The target was a cold shock CspA family protein from Nocardia puris.

Target sequence: MQAEHTLTPDTEERCGVVVWFNAETGWGIVEDGDLRAIVRRDGLDLTRLRRGTTLQTGQRIAFRVRLRGSDFEAHAVADPDRRQSE

Starting nanobody, numbered sequentially along the chain: QVQLQESGGGLVQAGDSLRLSCAASGRTSYVNAVGWFRQAPGKEREFVAGIELRDGRTHYADFVKGRFTISRDNVKNTVYLQMNSLKPEDTAVYYCAAAEFVLGIDDKDMYIYWGQGTQVTVSS

Predicted complex (target, then binder):
């Protein structure tokens, strides 16, 4: 099997979509093009999300990304119209 | 979107070796961890070994004690589990699984894609 590291960490806010989120375990996957990141409940910005502590498959979001080991992790996740611009 | 196919299981005697293979196909560029799990009758599925595909780091359950080795062939999109010094207690269905993230590599709940499993039976 191969893994590709096609994306680098990005400190700028991105727009993307929720691939899925499991509210019971508190984690899921978000994506923006080639970038895929784990999202955990503590990465949600509850002041900028209308849907509280969960995310829905296909939901459009704004988020920032950082490296956690070799994984990309999303944080500051918000509704796109409530983005924390630049 | 990732398909996994295990092979190499069978009936062997205690002390024998087997090599299991896990061939991956589909959208494998998202796969960053592969794990082997096993399930004996009446027991929960348990972690055996895992490999991080980006840097080749390996992880083993304590019961392995150096008897098993996980490895990979990136050209063939295949991960192997070499099982040496097999014991009757190793009898189980062995599952290959794939995850997008290495966080929780020993946690079955982090694995998204699973093979159908291959039976390993070790007679005394």
């Amino acid at each position: 099997m191969q893994a590709e590291h096609t994306l680098t960490p990005d400190t700028e806010e991105r727009c993307g979509v929720v691939v899925w989120f499991n509210a019971e375990t508190g984690w899921g996957i978000v994506e923006d093009g080639d970038l895929r990141a784990i999202v955990r409940r503590d990465g949600l910005d509850l002041t900028r999300l209308r849907r509280g502590t969960t995310l829905q498959t296909g939901q459009r979001i704004a988020f920032r990304v950082r490296l956690r080991g070799s994984d990309f992790e999303a944080h500051a996740v918000a509704d796109p119209d409530r983005r924390q611009s630049e | 979107q990732v398909q996994l196919q295990e092979s190499g299981g069978g009936l062997v005697q205690a002390g024998d070796s087997l090599r299991l293979s896990c061939a991956a196909s589909g959208r494998t560029s998202y796969v960053n961890a592969v794990g082997w799990f096993r399930q004996a009758p009446g027991k929960e599925r348990e972690f055996v070994a895992g490999i991080e595909l980006r840097d080749g780091r390996t992880h083993y359950a304590d019961f392995v004690k150096g008897r098993f080795t996980i490895s990979r062939d990136n050209v063939k999109n295949t991960v192997y589990l070499q099982m040496n010094s097999l014991k009757p207690e190793d009898t189980a269905v062995y599952y290959c699984a794939a995850a997008e993230f290495v966080l929780g590599i020993d946690d079955k709940d982090m694995y998204i894609y699973w093979g159908q499993g291959t039976q390993v039976t070790v007679s005394s």

All structures and outcomes here are computational predictions, and none has been checked by experiment.

## Design 1: L103I

The replacement L103I, in the binder's CDR3 loop, made the modelled interaction much weaker than in the starting design. Leu103 had formed a backbone hydrogen bond to the target's Asp71, whereas the variant had no reliable pose. Isoleucine branches right beside the backbone, which may have disturbed the loop shape behind that bond.

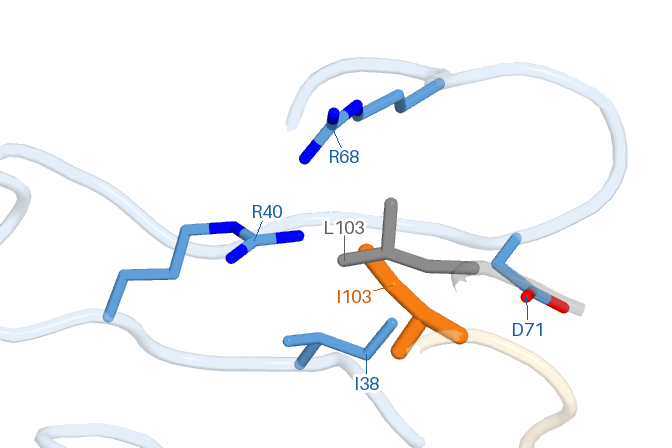
L103I near Ile38, Arg40, Arg68 and Asp71, with the old side chain gray, the new one orange and target residues blue. Only one of the repeated predictions is pictured each time, with dashes for its possible hydrogen bonds; the text goes by what most predictions agree on, which may be fewer bonds.

## Design 2: Y30E

With Y30E in CDR1, the design scored below the running best, still the starting nanobody. Tyr30 had rested against the target's Arg36. Glutamate might have paired with that positive charge, but no dependable binding arrangement emerged, suggesting that charge could not substitute for the ring.

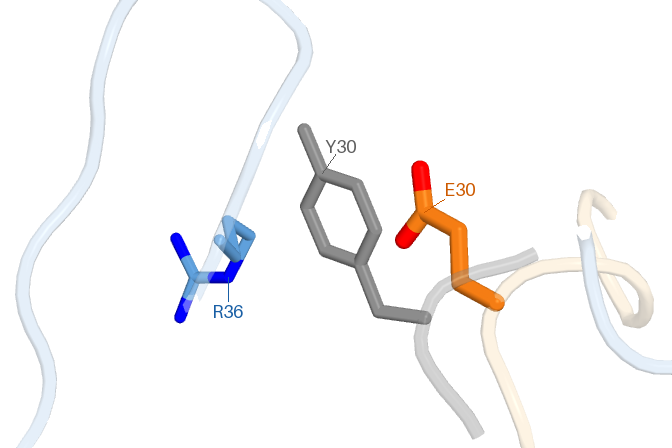
Y30E beside the target's Arg36.

## Design 3: V102I

The modelled interaction got weaker with V102I in CDR3. Val102 had hydrogen-bonded through its backbone to the target's Asp71, and isoleucine left the pose uncertain. It adds only one carbon, so the fit here may be sensitive to size.

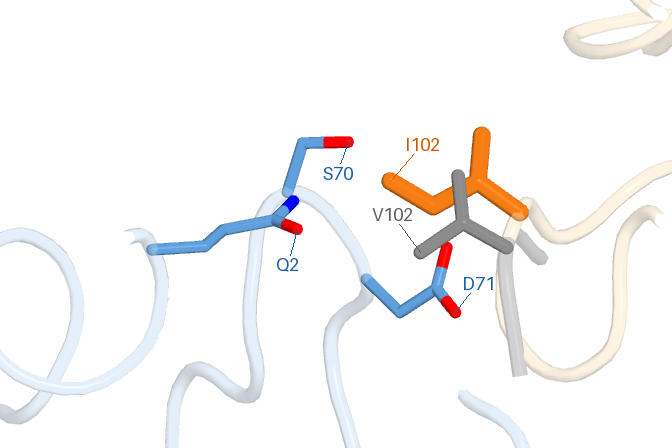
V102I with the target's Gln2, Ser70 and Asp71.

## Design 4: R54A

R54A, in CDR2, scored far below the running best. Arg54 had donated a hydrogen bond to the backbone of the target's Ser70, and the variant could not be placed with confidence. Alanine was probably too short to reach this target loop.

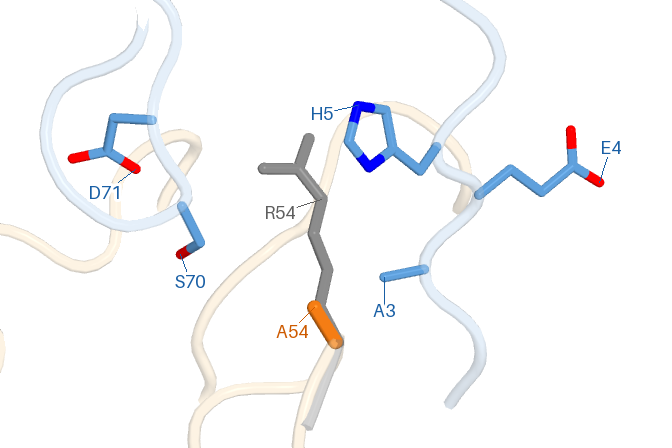
R54A laid onto the earlier pose, near the target's Glu4, Ser70 and Asp71.

## Design 5: F101I

Making the CDR3 replacement F101I weakened the modelled interaction sharply. Phe101 had nestled among the target's Trp27, Ile29, Arg36, Ala37, Ile38 and Asp71, mostly strand residues. Isoleucine gave no trustworthy pose. Although also hydrophobic, it probably could not fill the space the flat ring had occupied.

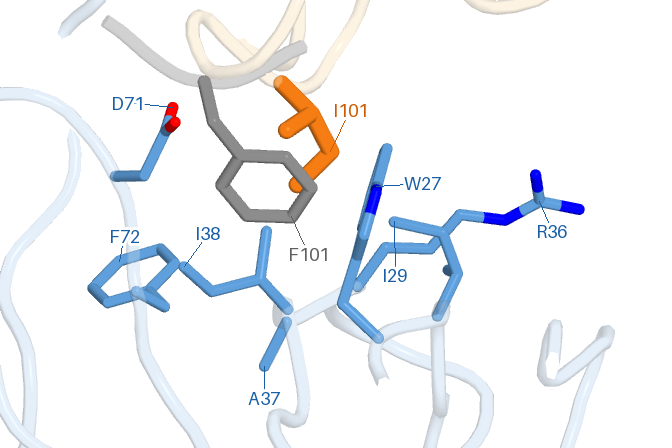
F101I among target residues including Trp27, Ile29, Arg36 and Ile38.

## Design 6: Y30V

The Y30V design scored below the running best. It gave up the tyrosine that had leaned on the target's Arg36, and its pose was unresolved. With neither glutamate nor valine serving here, the likely requirement was a broad ring that could lie against the arginine.

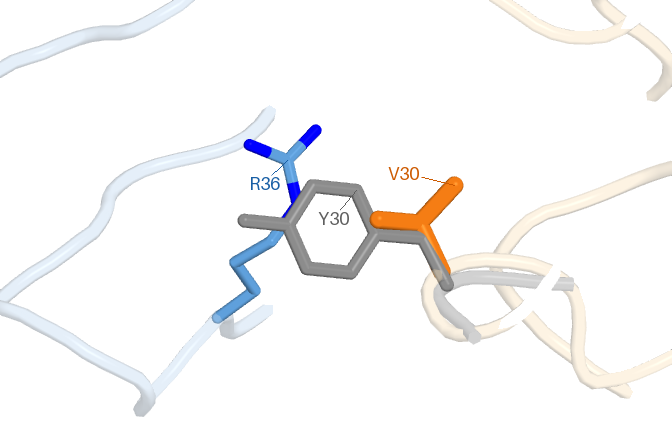
Y30V laid onto the earlier pose, beside the target's Arg36.

## Design 7: M110Y

With M110Y in CDR3, the modelled interaction got much stronger, and this design became the running best. Met110 had touched only the target's Trp27, while tyrosine kept that contact and also reached Ile38 and Arg40. Its ring plausibly suited a patch offering aromatic, aliphatic and positively charged partners together.

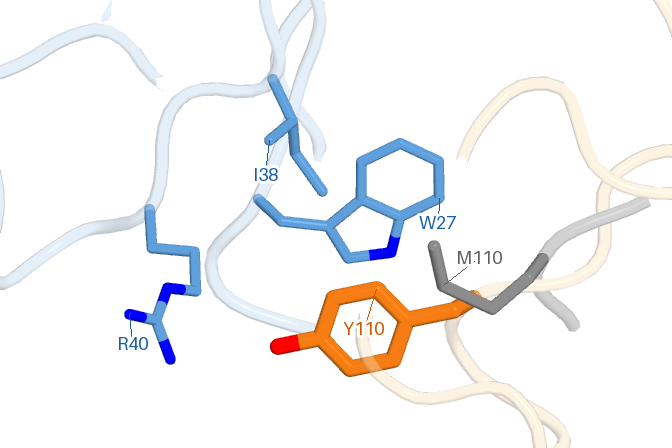
M110Y with the target's Trp27, Ile38 and Arg40.

## Design 8: Y110L

Y110L scored far below the new running best. The binder's Tyr110 had spanned the target's Trp27, Ile38 and Arg40, but leucine yielded no convincing pose. Taken with the methionine result, this suggested that the patch needed more than a hydrophobic side chain, perhaps a ring's reach and flatness.

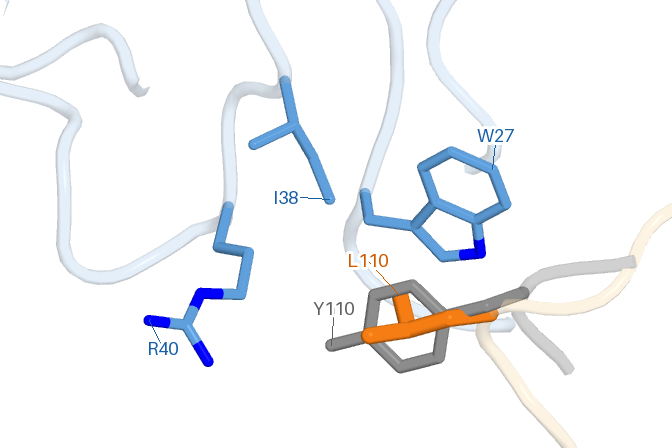
Y110L with the target's Trp27, Ile38 and Arg40.

## Design 9: D109Y

The CDR3 replacement D109Y left the modelled interaction about the same, so Asp109 stayed. Aspartate had sat against the target's Thr25 and made a backbone hydrogen bond to Trp27. Tyrosine lost the Thr25 contact but kept the bond, which needs no particular side chain.

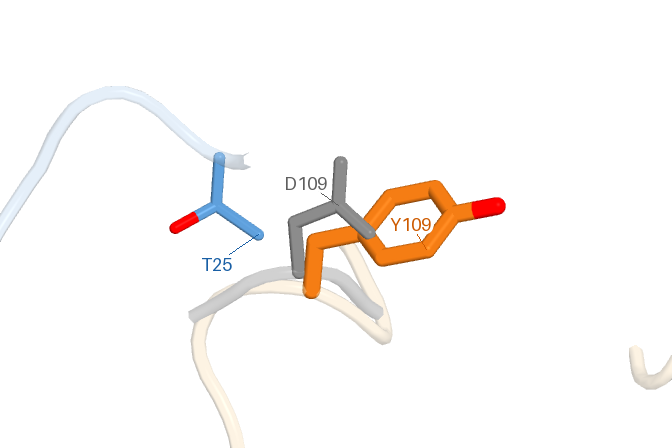
D109Y near the target's Thr25.

## Design 10: R54H

R54H scored level with the running best and was not kept. In that design, the binder's Arg54 only grazed the target's Ser70, whereas histidine settled against it. Compared with the earlier alanine result, this hinted that reaching Ser70 mattered more than being arginine, though the two replacements were made in different backgrounds.

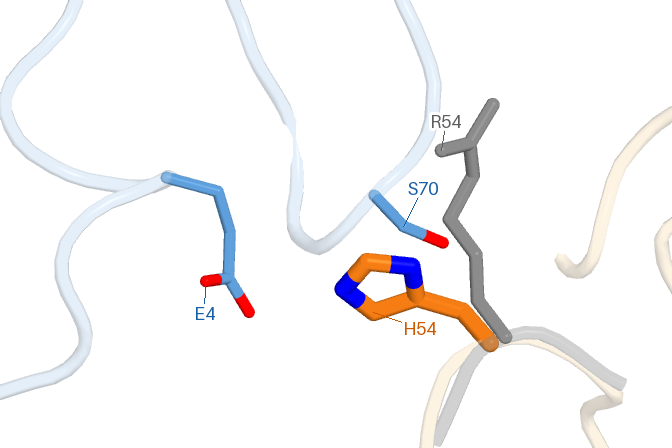
R54H near the target's Glu4 and Ser70.

## Design 11: D109N

The modelled interaction hardly changed with D109N, and the running best stood. Asparagine preserved both the contact with the target's Thr25 and the backbone bond to Trp27. Since it resembles aspartate but is neutral, the negative charge seemed to matter little.

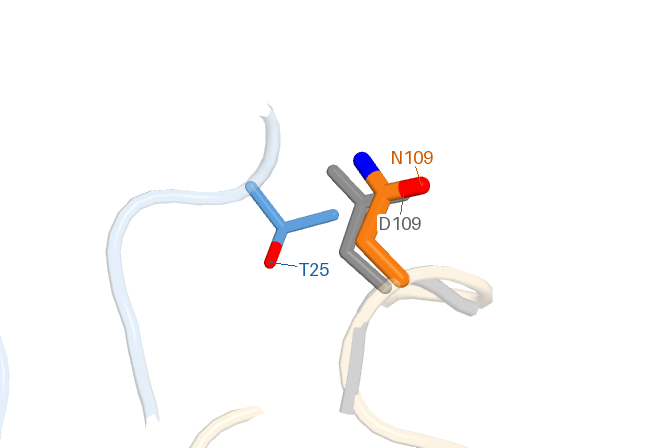
D109N beside the target's Thr25.

## Design 12: F101W

F101W put the design far below the running best. The binder's Phe101 had fitted against the target's Ile29, Arg36, Ala37, Ile38 and Asp71, and tryptophan left the binding arrangement in doubt. Both a larger aromatic and a smaller aliphatic residue had now fared poorly, pointing to a site closely matched to phenylalanine.

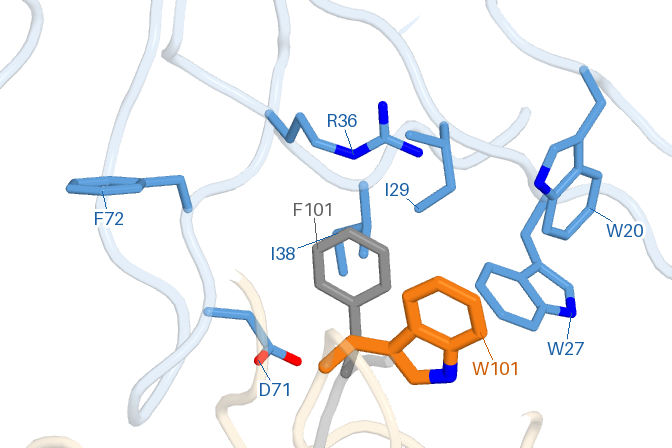
F101W among target residues including Trp27, Ile29, Arg36 and Ile38.

## Design 13: V102A

Under V102A, the modelled interaction got much weaker. Alanine retained the backbone bond to the target's Asp71 but lost valine's packing against it. Elsewhere, the binder's Asn32 gained hydrogen bonds to Ser70 and Asp71, and its Glu52 gained one to Ser70. However, Asp109 let go of the target's Thr25 and Trp27, and Tyr110 lost Ile38.

The new bonds apparently did not offset those losses. Together with V102I, this suggested that valine was the size needed to seat the loop.

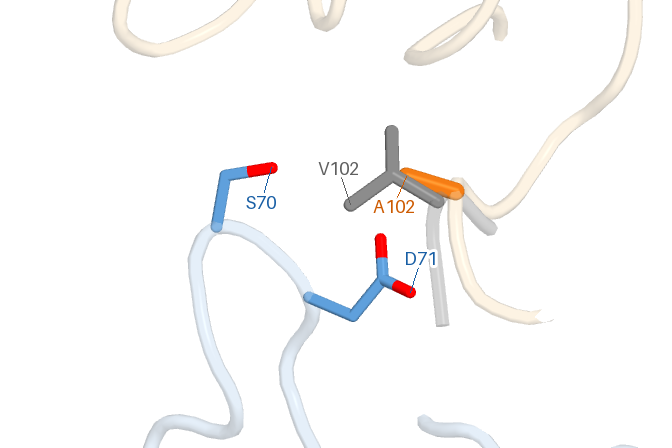
V102A beside the target's Ser70 and Asp71.

## Design 14: I112F

The design carrying I112F in CDR3 scored far below the running best. Ile112 had touched the target's Trp20 and Trp27, but phenylalanine held only Trp20, and the pose shifted. The binder's Glu52 gained a hydrogen bond to Ser70, while Leu103 lost Arg40 and Asp109 lost Thr25 and Trp27. An aromatic ring can suit tryptophan neighbors, but here its bulk may have pushed the loop out of place.

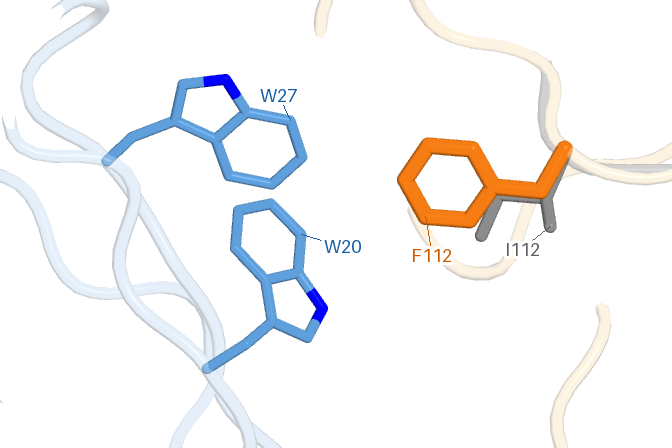
I112F near the target's Trp20 and Trp27, with the old binder laid onto the new pose.

## Design 15: D109T

D109T made no real difference to the modelled interaction and was set aside. Like aspartate, threonine lay against the target's Thr25 and kept the backbone bond to Trp27. One small polar side chain appeared to serve about as well as another.

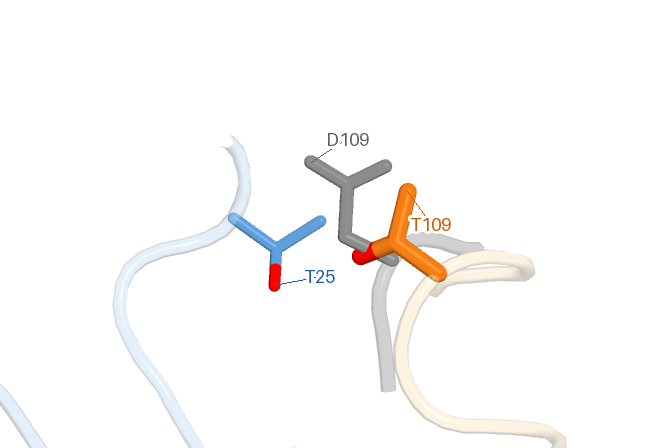
D109T beside the target's Thr25.

## Design 16: K108P

With K108P in CDR3, the design scored on a par with the running best, which remained in place. Neither lysine nor proline made a consistent contact with the target. The loop seemed to tolerate proline's rigid backbone here without benefiting from it.

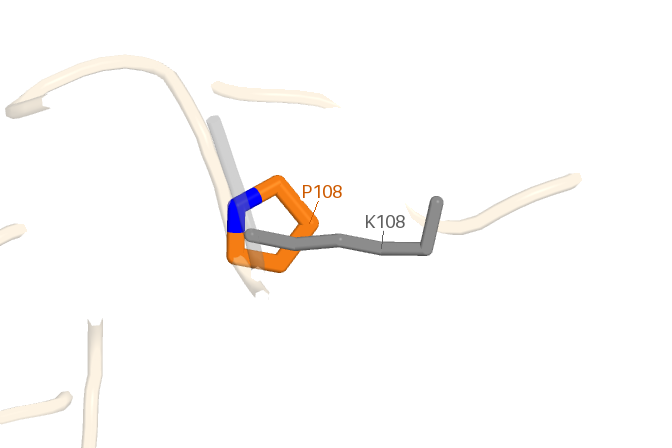
K108P, with no target residue close enough to be drawn.

## Design 17: D109V

The modelled interaction got stronger with D109V, making this the running best. Valine kept aspartate's contact with the target's Thr25 and its backbone bond to Trp27, so the contacts alone did not explain the gain. A compact, fully nonpolar side chain may have suited Thr25 better than the polar ones or bulky tyrosine.

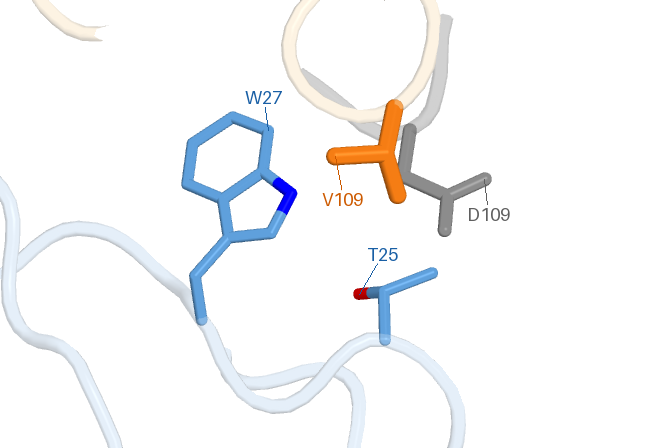
D109V with the target's Thr25 and Trp27.

## What the target wants from a binder

The best design overall carried M110Y and D109V. It scored far above the starting nanobody, and its predicted interface was moderately confident.

Final sequence: QVQLQESGGGLVQAGDSLRLSCAASGRTSYVNAVGWFRQAPGKEREFVAGIELRDGRTHYADFVKGRFTISRDNVKNTVYLQMNSLKPEDTAVYYCAAAEFVLGIDDKVYYIYWGQGTQVTVSS

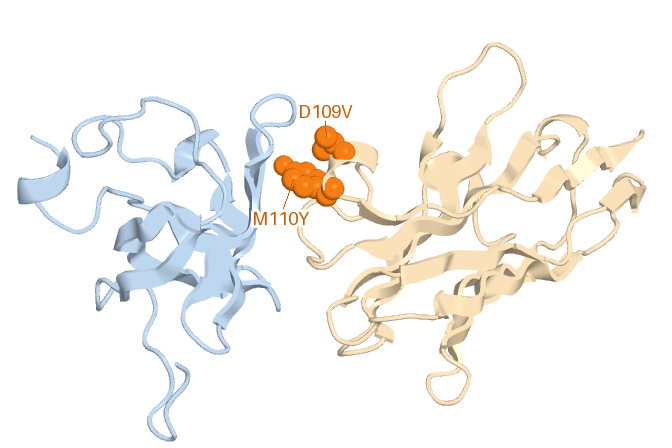
The whole final complex, with the target pale blue, the binder pale orange and the side chains changed from the start as orange spheres.

The predictions favor a binder whose CDR3 fits closely over the target's strands. They call for phenylalanine at binder position 101, against Ile29, Arg36, Ala37, Ile38 and Asp71, and tyrosine at 110, across Trp27, Ile38 and Arg40. Val102 and Leu103 supply backbone bonds to Asp71, with the leucine also touching Arg40 and Arg68. Isoleucine suits position 112, beside Trp20 and Trp27. Position 109 bonds through its backbone to Trp27 and tolerates variety, with valine the preferred side chain tried.

Around this core, the predictions favor keeping the binder's Tyr30 against the target's Arg36, which also forms a salt bridge with the binder's Glu100, a residue never varied. Position 54 appears to need enough reach to meet Ser70, as arginine and histidine have.

They argue against removing the rings at 30, 101 or 110, adding bulk at 101 or 112, resizing Val102, swapping Leu103 for isoleucine, or trimming 54 to alanine. At these positions, matching the target's shape seems to count for more than simply adding hydrophobic surface.